Client: What are we starting from, and how does it sit?

Consultant: The target is a hydroxyacylglutathione hydrolase from Pseudomonadota: MVDVTPVPAFSSNYIWVLHRAQTAVAVDPGDAAPLLDHLAGAGLVLDAVLITHHHADHVGGLPALQARFPALTVCGPAGVAGVTHPLADGDRVELAALGLSLDVLAVPGHTLDHLAYAGAGWLFCGDTLFAAGCGRLFEGTPAQMLASLTRLAALPDDTRIACAHEYTLDNLRFALAVEPDNPALHARLRRDQASRDAGLPTLPSTLALEHDTNPFLRVRVPSVQAAAARQAGEPATGDGLATFTALRRWKDRFQAG

The starting design is a 63-residue helical minibinder: MSEFEELMDEALTEEEFKELLKEAKRSGNDEEFHDLMYMYERYLKANGGGVESVVEIYKEFLR

Backbone model:
């Protein structure tokens, strides 16, 4: 019985806190202060940190956290400063105090070092998979990101998606430009808009919902392929990678408003 | 994103990055702000900055 709580940081980040009894594990604590405030207010002791990738808004809290907790276990990619327990694809992380284990998946695309953590019906996917979107490609290729997303999308449909940014409304605006007649998208926009109007997160999502609404997981849907091809000025070929590449390029130029 | 792609190709000064970040914050473009912060992080690391200095600059823009 693990509870999972999104703790806001910066303008759009969530530090995901997994907790049971008095023990907590934090994912991507880019800022120590909101995490420490949350832990104190909830009476939690930080046992470990999980890092998805090297970007400063995911790792920036590590120096202060390690000074505060000198024995802190920090799991993540080998090249990240402050990582004490380097992980690689196919590893498992044992969170014994929480009574759970997480599988480690390498998911290059947004960055080359990117890891995701999956288990107990949860996916902590950082900046690889977003609600209704995916991360911008700073270091990886479209082929790498599509392979990574395909791998994550193969998890059970009831998997809860704990991604690192509250980008959902802007992502839905792009998704609706791709599939304007998709009723799941219209329903999702209404629901997620209401959550944001109430000051509530749109996360976690589920993989079932992402399959119905995320254009980057729908690259084999003919209407998505046709929209991407029209935007690119190219014939539709039915090729998932060509569709993904066109969608990512379209999103990079898209004026979210 | 034609403007983003152009910024990726330019050698920007620290002052130019800060001005772009202020504009992204004023417009409420959270993803653009984050992407510009990543480009600024690369700039700072190339000029001897550490992860703590990037986080403090992030917070200054969000105050």
């Amino acid at each position: 019985m693990v509870d999972v709580t999104p703790v806001p940081a910066f303008s759009s980040n969530y530090i995901w806190v997994l907790h049971r009894a008095q023990t907590a594990v934090a994912v991507d604590p880019g800022d120590a202060a909101p995490l420490l405030d949350h832990l104190a207010g909830a009476g939690l002791v930080l046992d470990a940190v999980l890092i998805t990738h090297h970007h400063a808004d995911h790792v920036g809290g590590l120096p202060a956290l390690q000074a505060r907790f000198p024995a802190l276990t920090v799991c993540g990619p080998a090249g990240v400063a402050g990582v004490t327990h380097p992980l690689a694809d196919g590893d498992r992380v044992e969170l014994a105090a929480l009574g759970l284990s997480l599988d480690v998946l390498a998911v290059p695309g947004h960055t080359l070092d990117h890891l995701a953590y999956a288990g107990a019906g949860w996916l902590f996917c950082g900046d690889t998979l977003f609600a209704a979107g995916c991360g911008r490609l700073f270091e990886g290729t479209p082929a790498q990101m599509l392979a990574s997303l395909t791998r994550l999308a193969a998890l059970p449909d009831d998997t809860r998606i704990a991604c690192a940014h509250e980008y959902t409304l802007d992502n839905l605006r792009f998704a609706l430009a791709v599939e304007p007649d998709n009723p799941a998208l219209h329903a999702r926009l209404r629901r997620d808009q209401a959550s944001r109007d109430a000051g509530l997160p749109t996360l976690p999502s589920t993989l079932a919902l992402e399959h119905d609404t995320n254009p980057f997981l729908r690259v084999r849907v003919p209407s998505v392929q046709a929209a991407a091809a029209r935007q690119a000025g190219e014939p539709a070929t039915g090729d998932g990678l060509a569709t993904f590449t066109a969608l990512r390029r379209w999103k990079d130029r898209f004026q979210a408003g | 994103m034609s403007e983003f792609e152009e910024l990726m190709d330019e050698a920007l000064t620290e002052e130019e990055f800060k001005e772009l970040l202020k504009e992204a914050k004023r417009s409420g473009n959270d993803e653009e702000f984050h992407d510009l912060m990543y480009m600024y992080e690369r700039y700072l690391k190339a000029n001897g900055g550490g992860v703590e200095s990037v986080v403090e600059i992030y917070k200054e823009f969000l105050r």

Every structure and binding effect here is a computed prediction, and nothing is measured. The binder's third helix lies across the target's His55, Asp57, Arg136, Phe138 and Tyr167. Its fourth helix covers the target's Phe10, Ala56 and Gly60 and reaches Asp31. Each step mutates the best design so far and is compared with it.

Client: What happens with Lys45→Glu and Glu52→Lys?

Consultant: Lys45, on the third helix, grazes the target's His54, and Glu52, on the fourth, rests against its Pro63. The modelled interaction gets weaker. The variant has no reliable placement, and those modest contacts don't explain why, so the starting design stays.

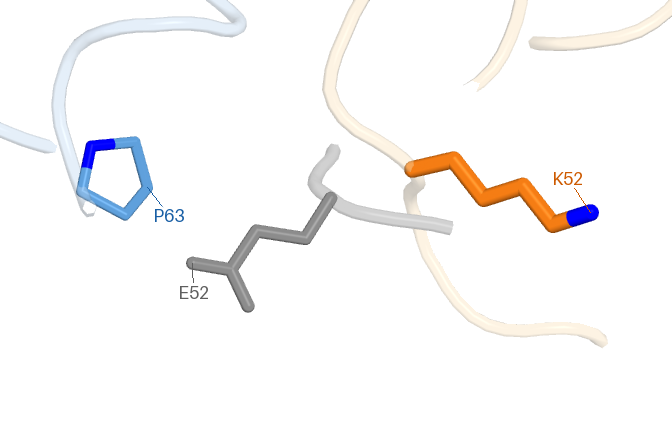
Glu52→Lys near the target's Pro63, with the variant laid onto the earlier pose; close-ups show old side chains in gray, new ones in orange and target residues in blue. Each close-up shows one of several predicted models, with close polar atoms joined by dashes; a bond that most other predictions lack is treated as absent in the text.

Client: And Asp35→Tyr with Val54→Leu?

Consultant: Asp35, on the third helix, forms a salt bridge with the target's Arg136 and touches its Phe138. Val54, on the fourth, meets the target's Ala56. The modelled interaction becomes much weaker, and no dependable pose emerges. Tyrosine cannot supply the charge that pairs with arginine, though crowding by leucine could also contribute.

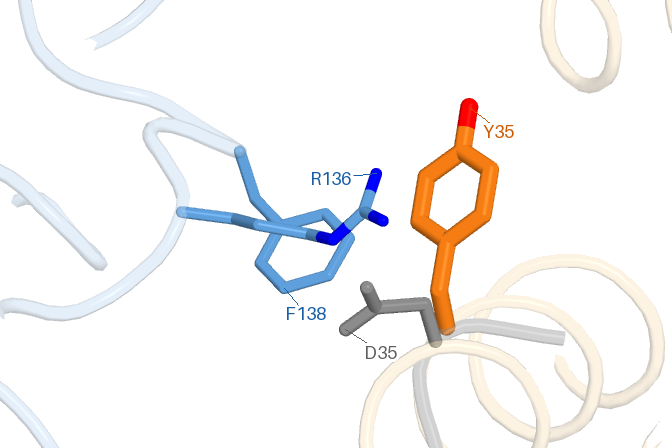
Asp35→Tyr beside the target's Arg136 and Phe138.

Client: What about Asp30→Trp and Tyr38→Phe?

Consultant: Both are on the third helix. Asp30 touches the target's Ser12, while Tyr38 lies against its His55 and Phe138 and hydrogen-bonds to its Glu139. This pair makes the modelled interaction far weaker. The pose is uncertain, but losing tyrosine's hydroxyl or putting a bulky ring by a polar loop could each be costly.

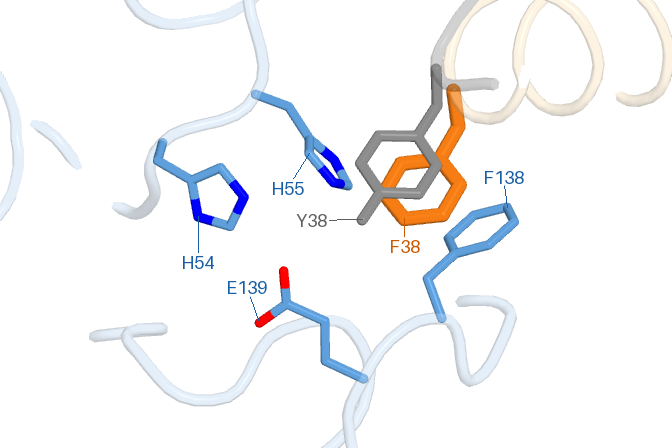
Tyr38→Phe among the target's His54, His55, Phe138 and Glu139.

Client: Suppose Tyr38→Phe comes with Glu41→Lys?

Consultant: Tyr38 has those same contacts, and Glu41, a turn further along, sits against the target's Ala56 and hydrogen-bonds to its backbone. The modelled interaction weakens sharply, with no trustworthy pose. Phenylalanine cannot make the side-chain hydrogen bond, and lysine cannot accept one as glutamate does. Either loss may matter.

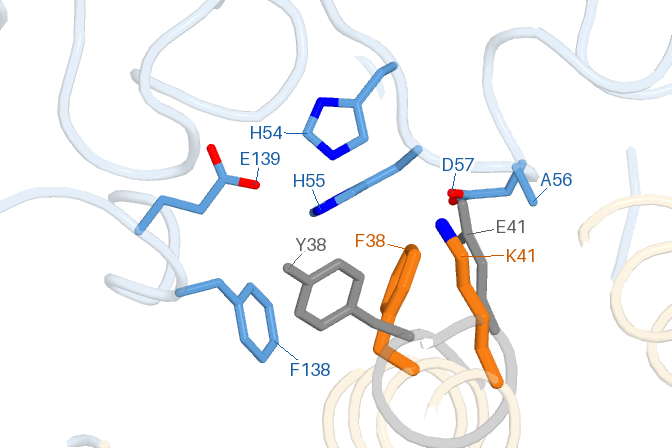
Tyr38→Phe and Glu41→Lys near the target's His55, Ala56, Phe138 and Glu139.

Client: How do Val55→Thr and Tyr58→Ala fare?

Consultant: On the fourth helix, Val55 touches the target's Phe10 and Gly60, and Tyr58 lies against its Phe10 and Asp57. The modelled interaction is much weaker, and the binder's position becomes unclear. Making one side chain polar and removing the other's ring probably strips away nonpolar cover around the target's Phe10.

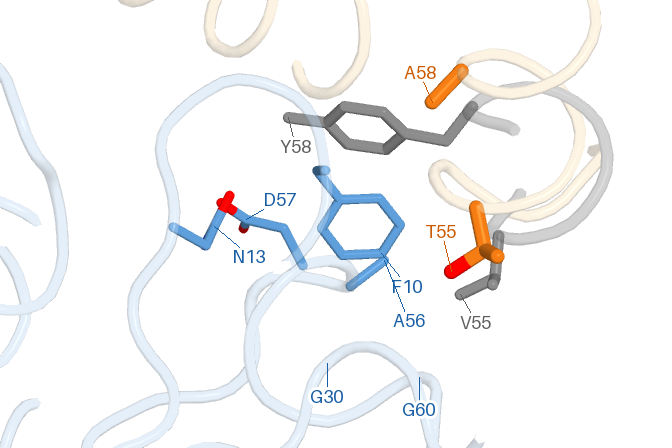
Val55→Thr and Tyr58→Ala by the target's Phe10, Asp57 and Gly60.

Client: What do Tyr38→Arg and Tyr58→Phe do?

Consultant: These replace the tyrosine by the target's His55, Phe138 and Glu139 and the one by its Phe10 and Asp57. The modelled interaction is about unchanged, so the starting design stays. Arg38 forms salt bridges with the target's Asp57 and Asp127 and hydrogen bonds with its His55 and His165. Phe58 keeps the contact with the target's Phe10 but loses Asp57. A hydrogen-bond donor seems to suit the acidic pocket, although a gain at one position could hide a loss at the other.

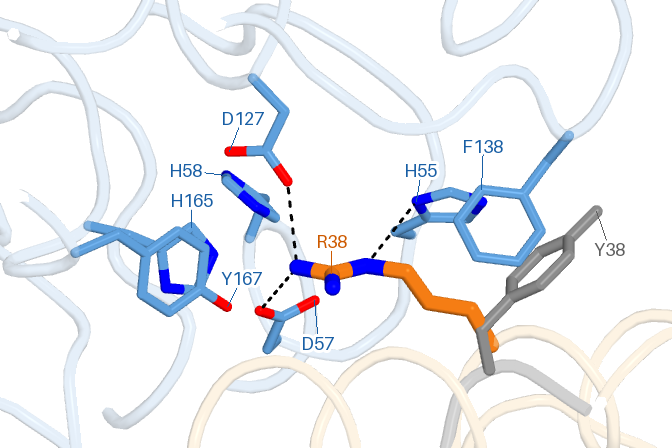
Tyr38→Arg among the target's His55, Asp57, Asp127 and His165.

Client: And Glu41→Lys with Lys59→Arg?

Consultant: Glu41 bonds to the backbone of the target's Ala56, and Lys59, on the fourth helix, forms a salt bridge with its Asp31. The modelled interaction gets far weaker, with no convincing pose. Arginine preserves the positive charge, so the reversal at 41 is the likelier cause, but it isn't isolated.

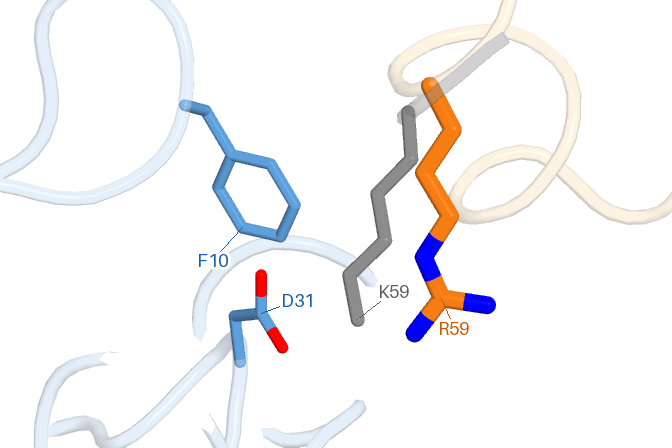
Lys59→Arg near the target's Phe10 and Asp31.

Client: What comes of Val51→Leu and Leu62→Glu?

Consultant: Val51, on the fourth helix, touches the target's Ala56, and Leu62, in the tail, touches its Phe10 and Ser11. The modelled interaction gets stronger, making this the best design so far. Leu51 extends across the target's Ala56, Val59, Gly60 and Pro63. Glu62 stays against the target's Phe10 but comes near its like-charged Asp31. The broader nonpolar contact is the plausible benefit, though the mutations come together. The binder's His34 also gains a hydrogen bond to the target's Tyr167.

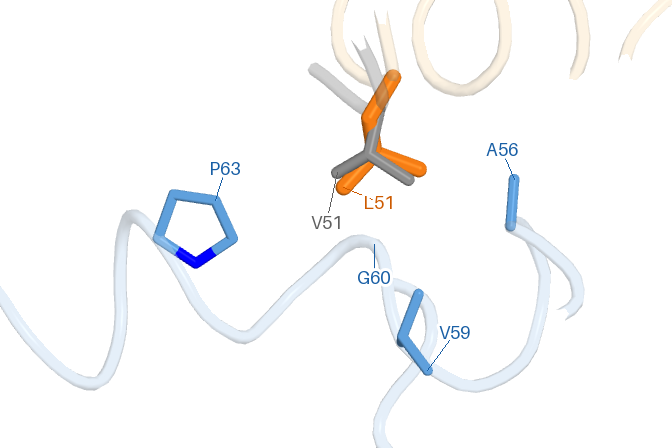
Val51→Leu against the target's Ala56, Val59, Gly60 and Pro63.

Client: From there, what about Glu31→Met and Lys59→Asn?

Consultant: The binder's Glu31, on the third helix, rests on the target's Tyr167 and pairs with its Lys251. Lys59 touches the target's Phe10 and pairs with its Asp31. The result is a weaker modelled interaction. Met31 still meets the tyrosine, but Asn59 makes no lasting contact. Both salt bridges disappear, which probably outweighs the hydrogen bonds gained elsewhere.

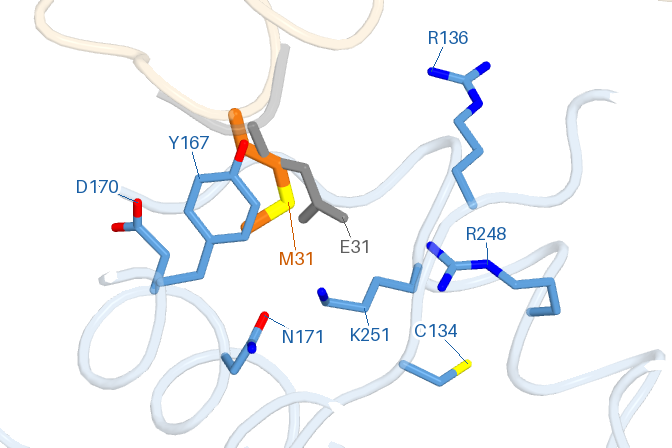
Glu31→Met near the target's Arg136, Tyr167 and Lys251.

Client: And Arg42→Leu with Lys59→Tyr?

Consultant: Arg42, on the third helix, only brushes the target's Phe138, while Lys59 has its salt bridge to the target's Asp31. The modelled interaction weakens greatly. Leu42 holds no steady contact, and Tyr59 hydrogen-bonds to that aspartate, perhaps a poor substitute for a charge pair. The binder's Tyr38 also loses its contact with the target's Asp57, so the effect may spread beyond the mutated sites.

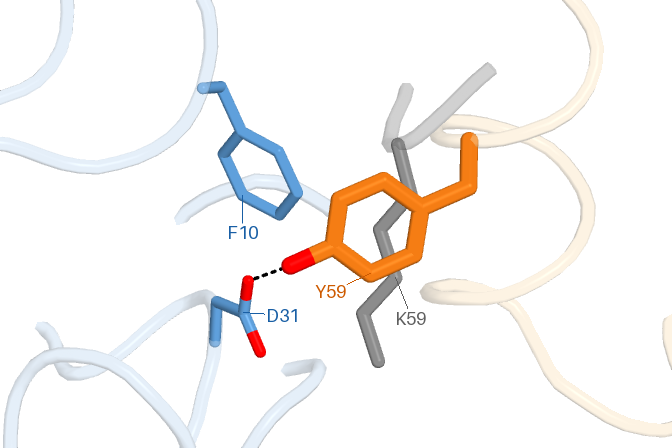
Lys59→Tyr beside the target's Phe10 and Asp31.

Client: What follows from Asp30→Phe and Tyr38→Glu?

Consultant: In the best design so far, Asp30 touches the target's Ser12 and Tyr167. Tyr38 sits among the target's His55, His110 and Phe138, hydrogen-bonding to its Asp57, Asp127 and His165. The modelled interaction comes out far weaker. Phe30 touches only the target's Ser11. Glu38 bonds to the target's His55 but brings negative charge close to both aspartates, so repulsion is a likely contributor.

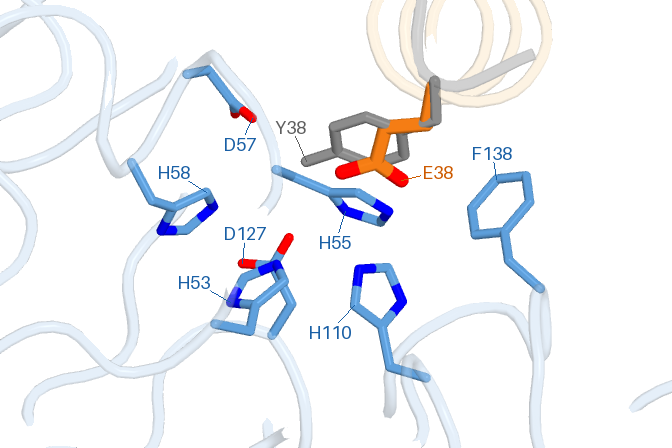
Tyr38→Glu near the target's His55, Asp57 and Asp127.

Client: How about Tyr58→Asn and Glu62→Val?

Consultant: Tyr58 lies against the target's Phe10 and Asp57, and Glu62 touches its Phe10 near Asp31. The modelled interaction gets much weaker, and the binder has no well-defined position. Valine would remove a like-charge encounter, so suspicion falls on the lost ring at 58, as it does with alanine there.

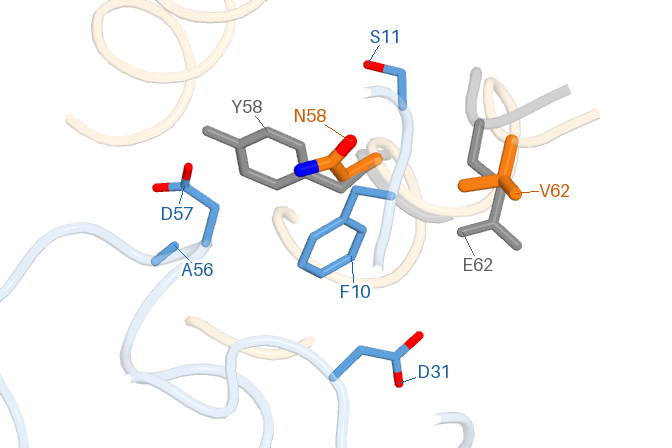
Tyr58→Asn and Glu62→Val around the target's Phe10, Asp31 and Asp57.

Client: What if Asp30→Lys accompanies Tyr38→Arg?

Consultant: Asp30 meets the target's Ser12 and Tyr167, and Tyr38 bonds within the histidine and aspartate pocket. The modelled interaction is far weaker, without a credible pose. Arg38 is tolerated in the earlier step, which points toward Lys30, but the accompanying mutation and the parent design both differ.

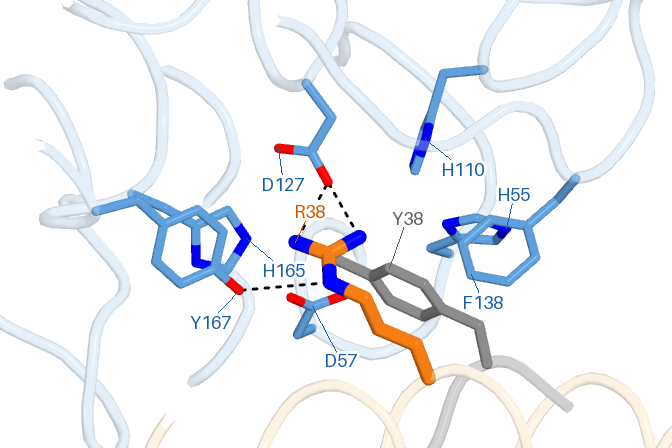
Tyr38→Arg by the target's Asp57, Asp127 and His165.

Client: And Asp30→Glu with His34→Asn?

Consultant: Asp30 has those same contacts. His34, a turn along, touches the target's His165 and hydrogen-bonds to its Asn13 and Tyr167. The modelled interaction strengthens, and this becomes the best design so far. Glu30 hydrogen-bonds to the target's Ser11, and Asn34 to its Ser12 and Tyr167. The binder's Lys25, on the second helix, now bonds to that Ser11 too. The longer acid and compact amide seem to fit the serine loop better, though neither can take sole credit.

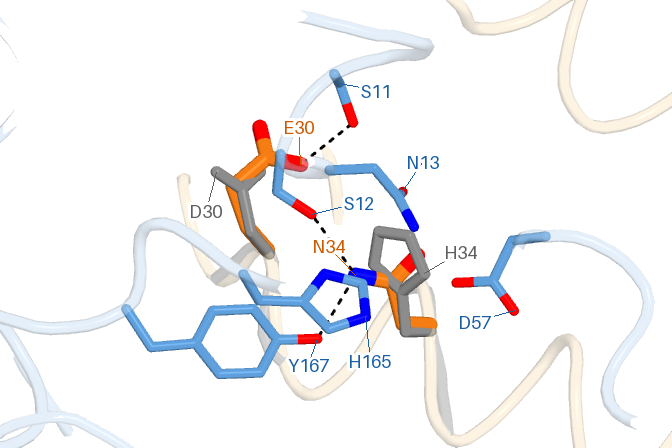
His34→Asn and Asp30→Glu near the target's Ser11, Ser12, Asn13 and Tyr167.

Client: From that design, what do Asp35→Trp and Lys59→Trp do?

Consultant: Asp35 pairs with the target's Arg136, and Lys59 with its Asp31. The modelled interaction becomes far weaker. Trp35 lies against the target's Arg136, Leu137 and Phe138, and Trp59 against its Phe10 and Asp31. The large rings find surface to cover, but that apparently cannot repay the lost salt bridges.

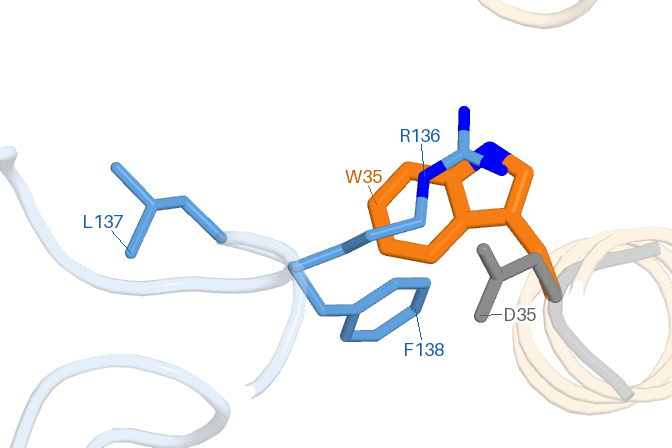
Asp35→Trp against the target's Arg136, Leu137 and Phe138.

Client: What about Met39→Ile and Val55→Ser?

Consultant: Met39, on the third helix, touches the target's Phe138, and Val55 its Gly60. Here the modelled interaction gets weaker. Ile39 keeps its contact, but Ser55 hardly reaches the glycine. The binder's Leu51 loses that glycine too, and Lys59 loses its salt bridge, suggesting that a small polar residue at 55 loosens the fourth helix's fit.

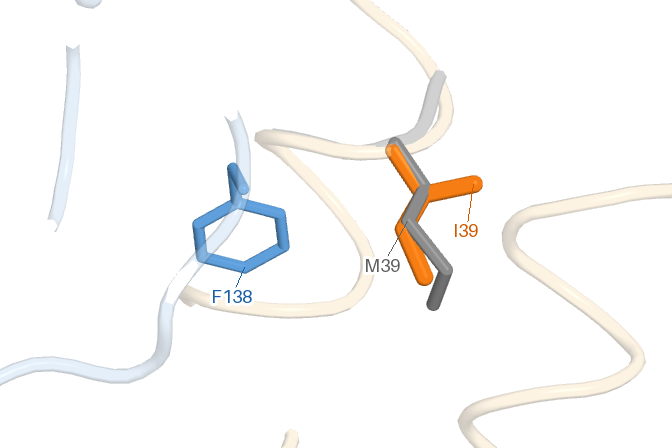
Met39→Ile beside the target's Phe138.

Client: And Glu30→Pro with Glu41→Asn?

Consultant: Glu30 hydrogen-bonds to the target's Ser11, and Glu41 touches its His55 and bonds to its Ala56 backbone. The pair leaves the modelled interaction much weaker. Pro30 meets the target's Tyr167 instead, and Asn41 keeps no stable contact. The binder's Lys25 and Asn34 also lose their bonds to the serines. Proline cannot replace glutamate's side-chain bond, and asparagine may be too short.

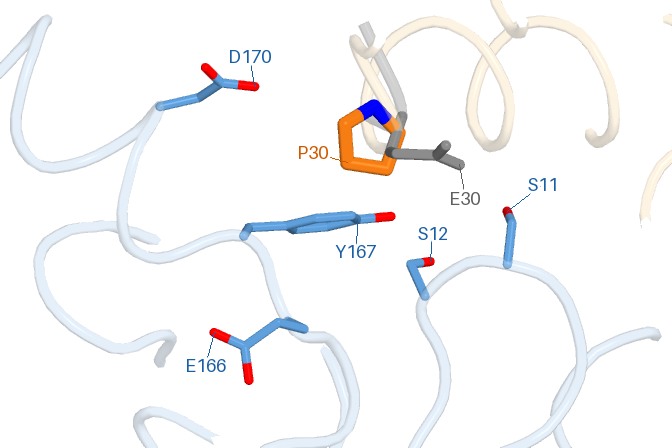
Glu30→Pro near the target's Ser11, Ser12 and Tyr167.

Client: What happens with Asp35→Lys and Leu51→Ser?

Consultant: Asp35 pairs with the target's Arg136, and Leu51 covers its Ala56, Val59 and Gly60. The modelled interaction weakens markedly. Lys35 puts positive charge beside the arginine, while Ser51 no longer holds any contact. Repulsion and lost nonpolar cover probably both contribute.

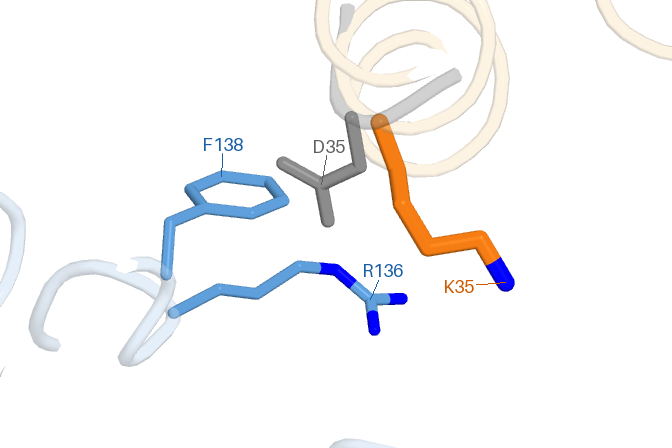
Asp35→Lys beside the target's Arg136 and Phe138.

Client: Which design is best overall?

Consultant: The one carrying Asp30→Glu, His34→Asn, Val51→Leu and Leu62→Glu. Its modelled interaction is much stronger than the starting design's, and its interface is predicted with confidence.

Its sequence is: MSEFEELMDEALTEEEFKELLKEAKRSGNEEEFNDLMYMYERYLKANGGGLESVVEIYKEFER

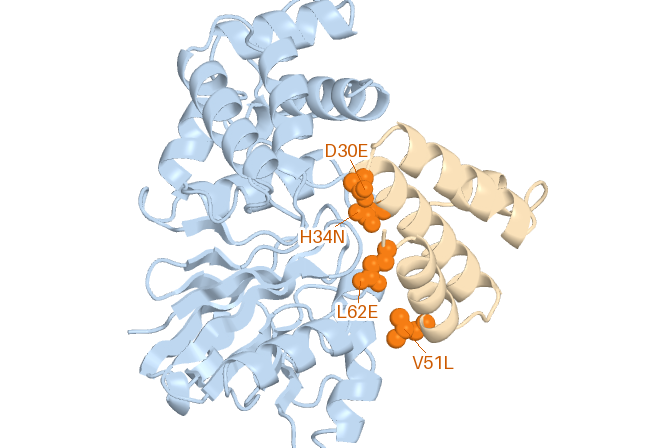
The whole final complex, with the target pale blue, the binder pale orange and side chains that differ from the start as orange spheres.

Client: So what does this target want from a binder?

Consultant: The mutations all come in pairs, so preferences at single positions are inferences. On the third helix, the predictions favor tyrosine at 38, donating a hydrogen bond in the pocket lined by the target's Asp57, Asp127 and histidines. Arginine is tolerated there in only one of its pairings. Around it, they favor acids: Asp35 for the target's Arg136, Glu31 for its Lys251 and Glu41 for its Ala56 backbone. Glu30 and Asn34 together suit the target's Ser11 and Ser12.

On the fourth helix, they favor nonpolar Leu51 and Val55 over the target's Ala56 to Gly60 stretch, an aromatic ring at 58 against its Phe10, and Lys59 facing its Asp31.

The predictions argue against phenylalanine or an acid at 38, lysine at 35 or 41, and rings or lysine at 30. They also disfavor small polar residues at 51, 55 or 58, and trading salt bridges for aromatic bulk.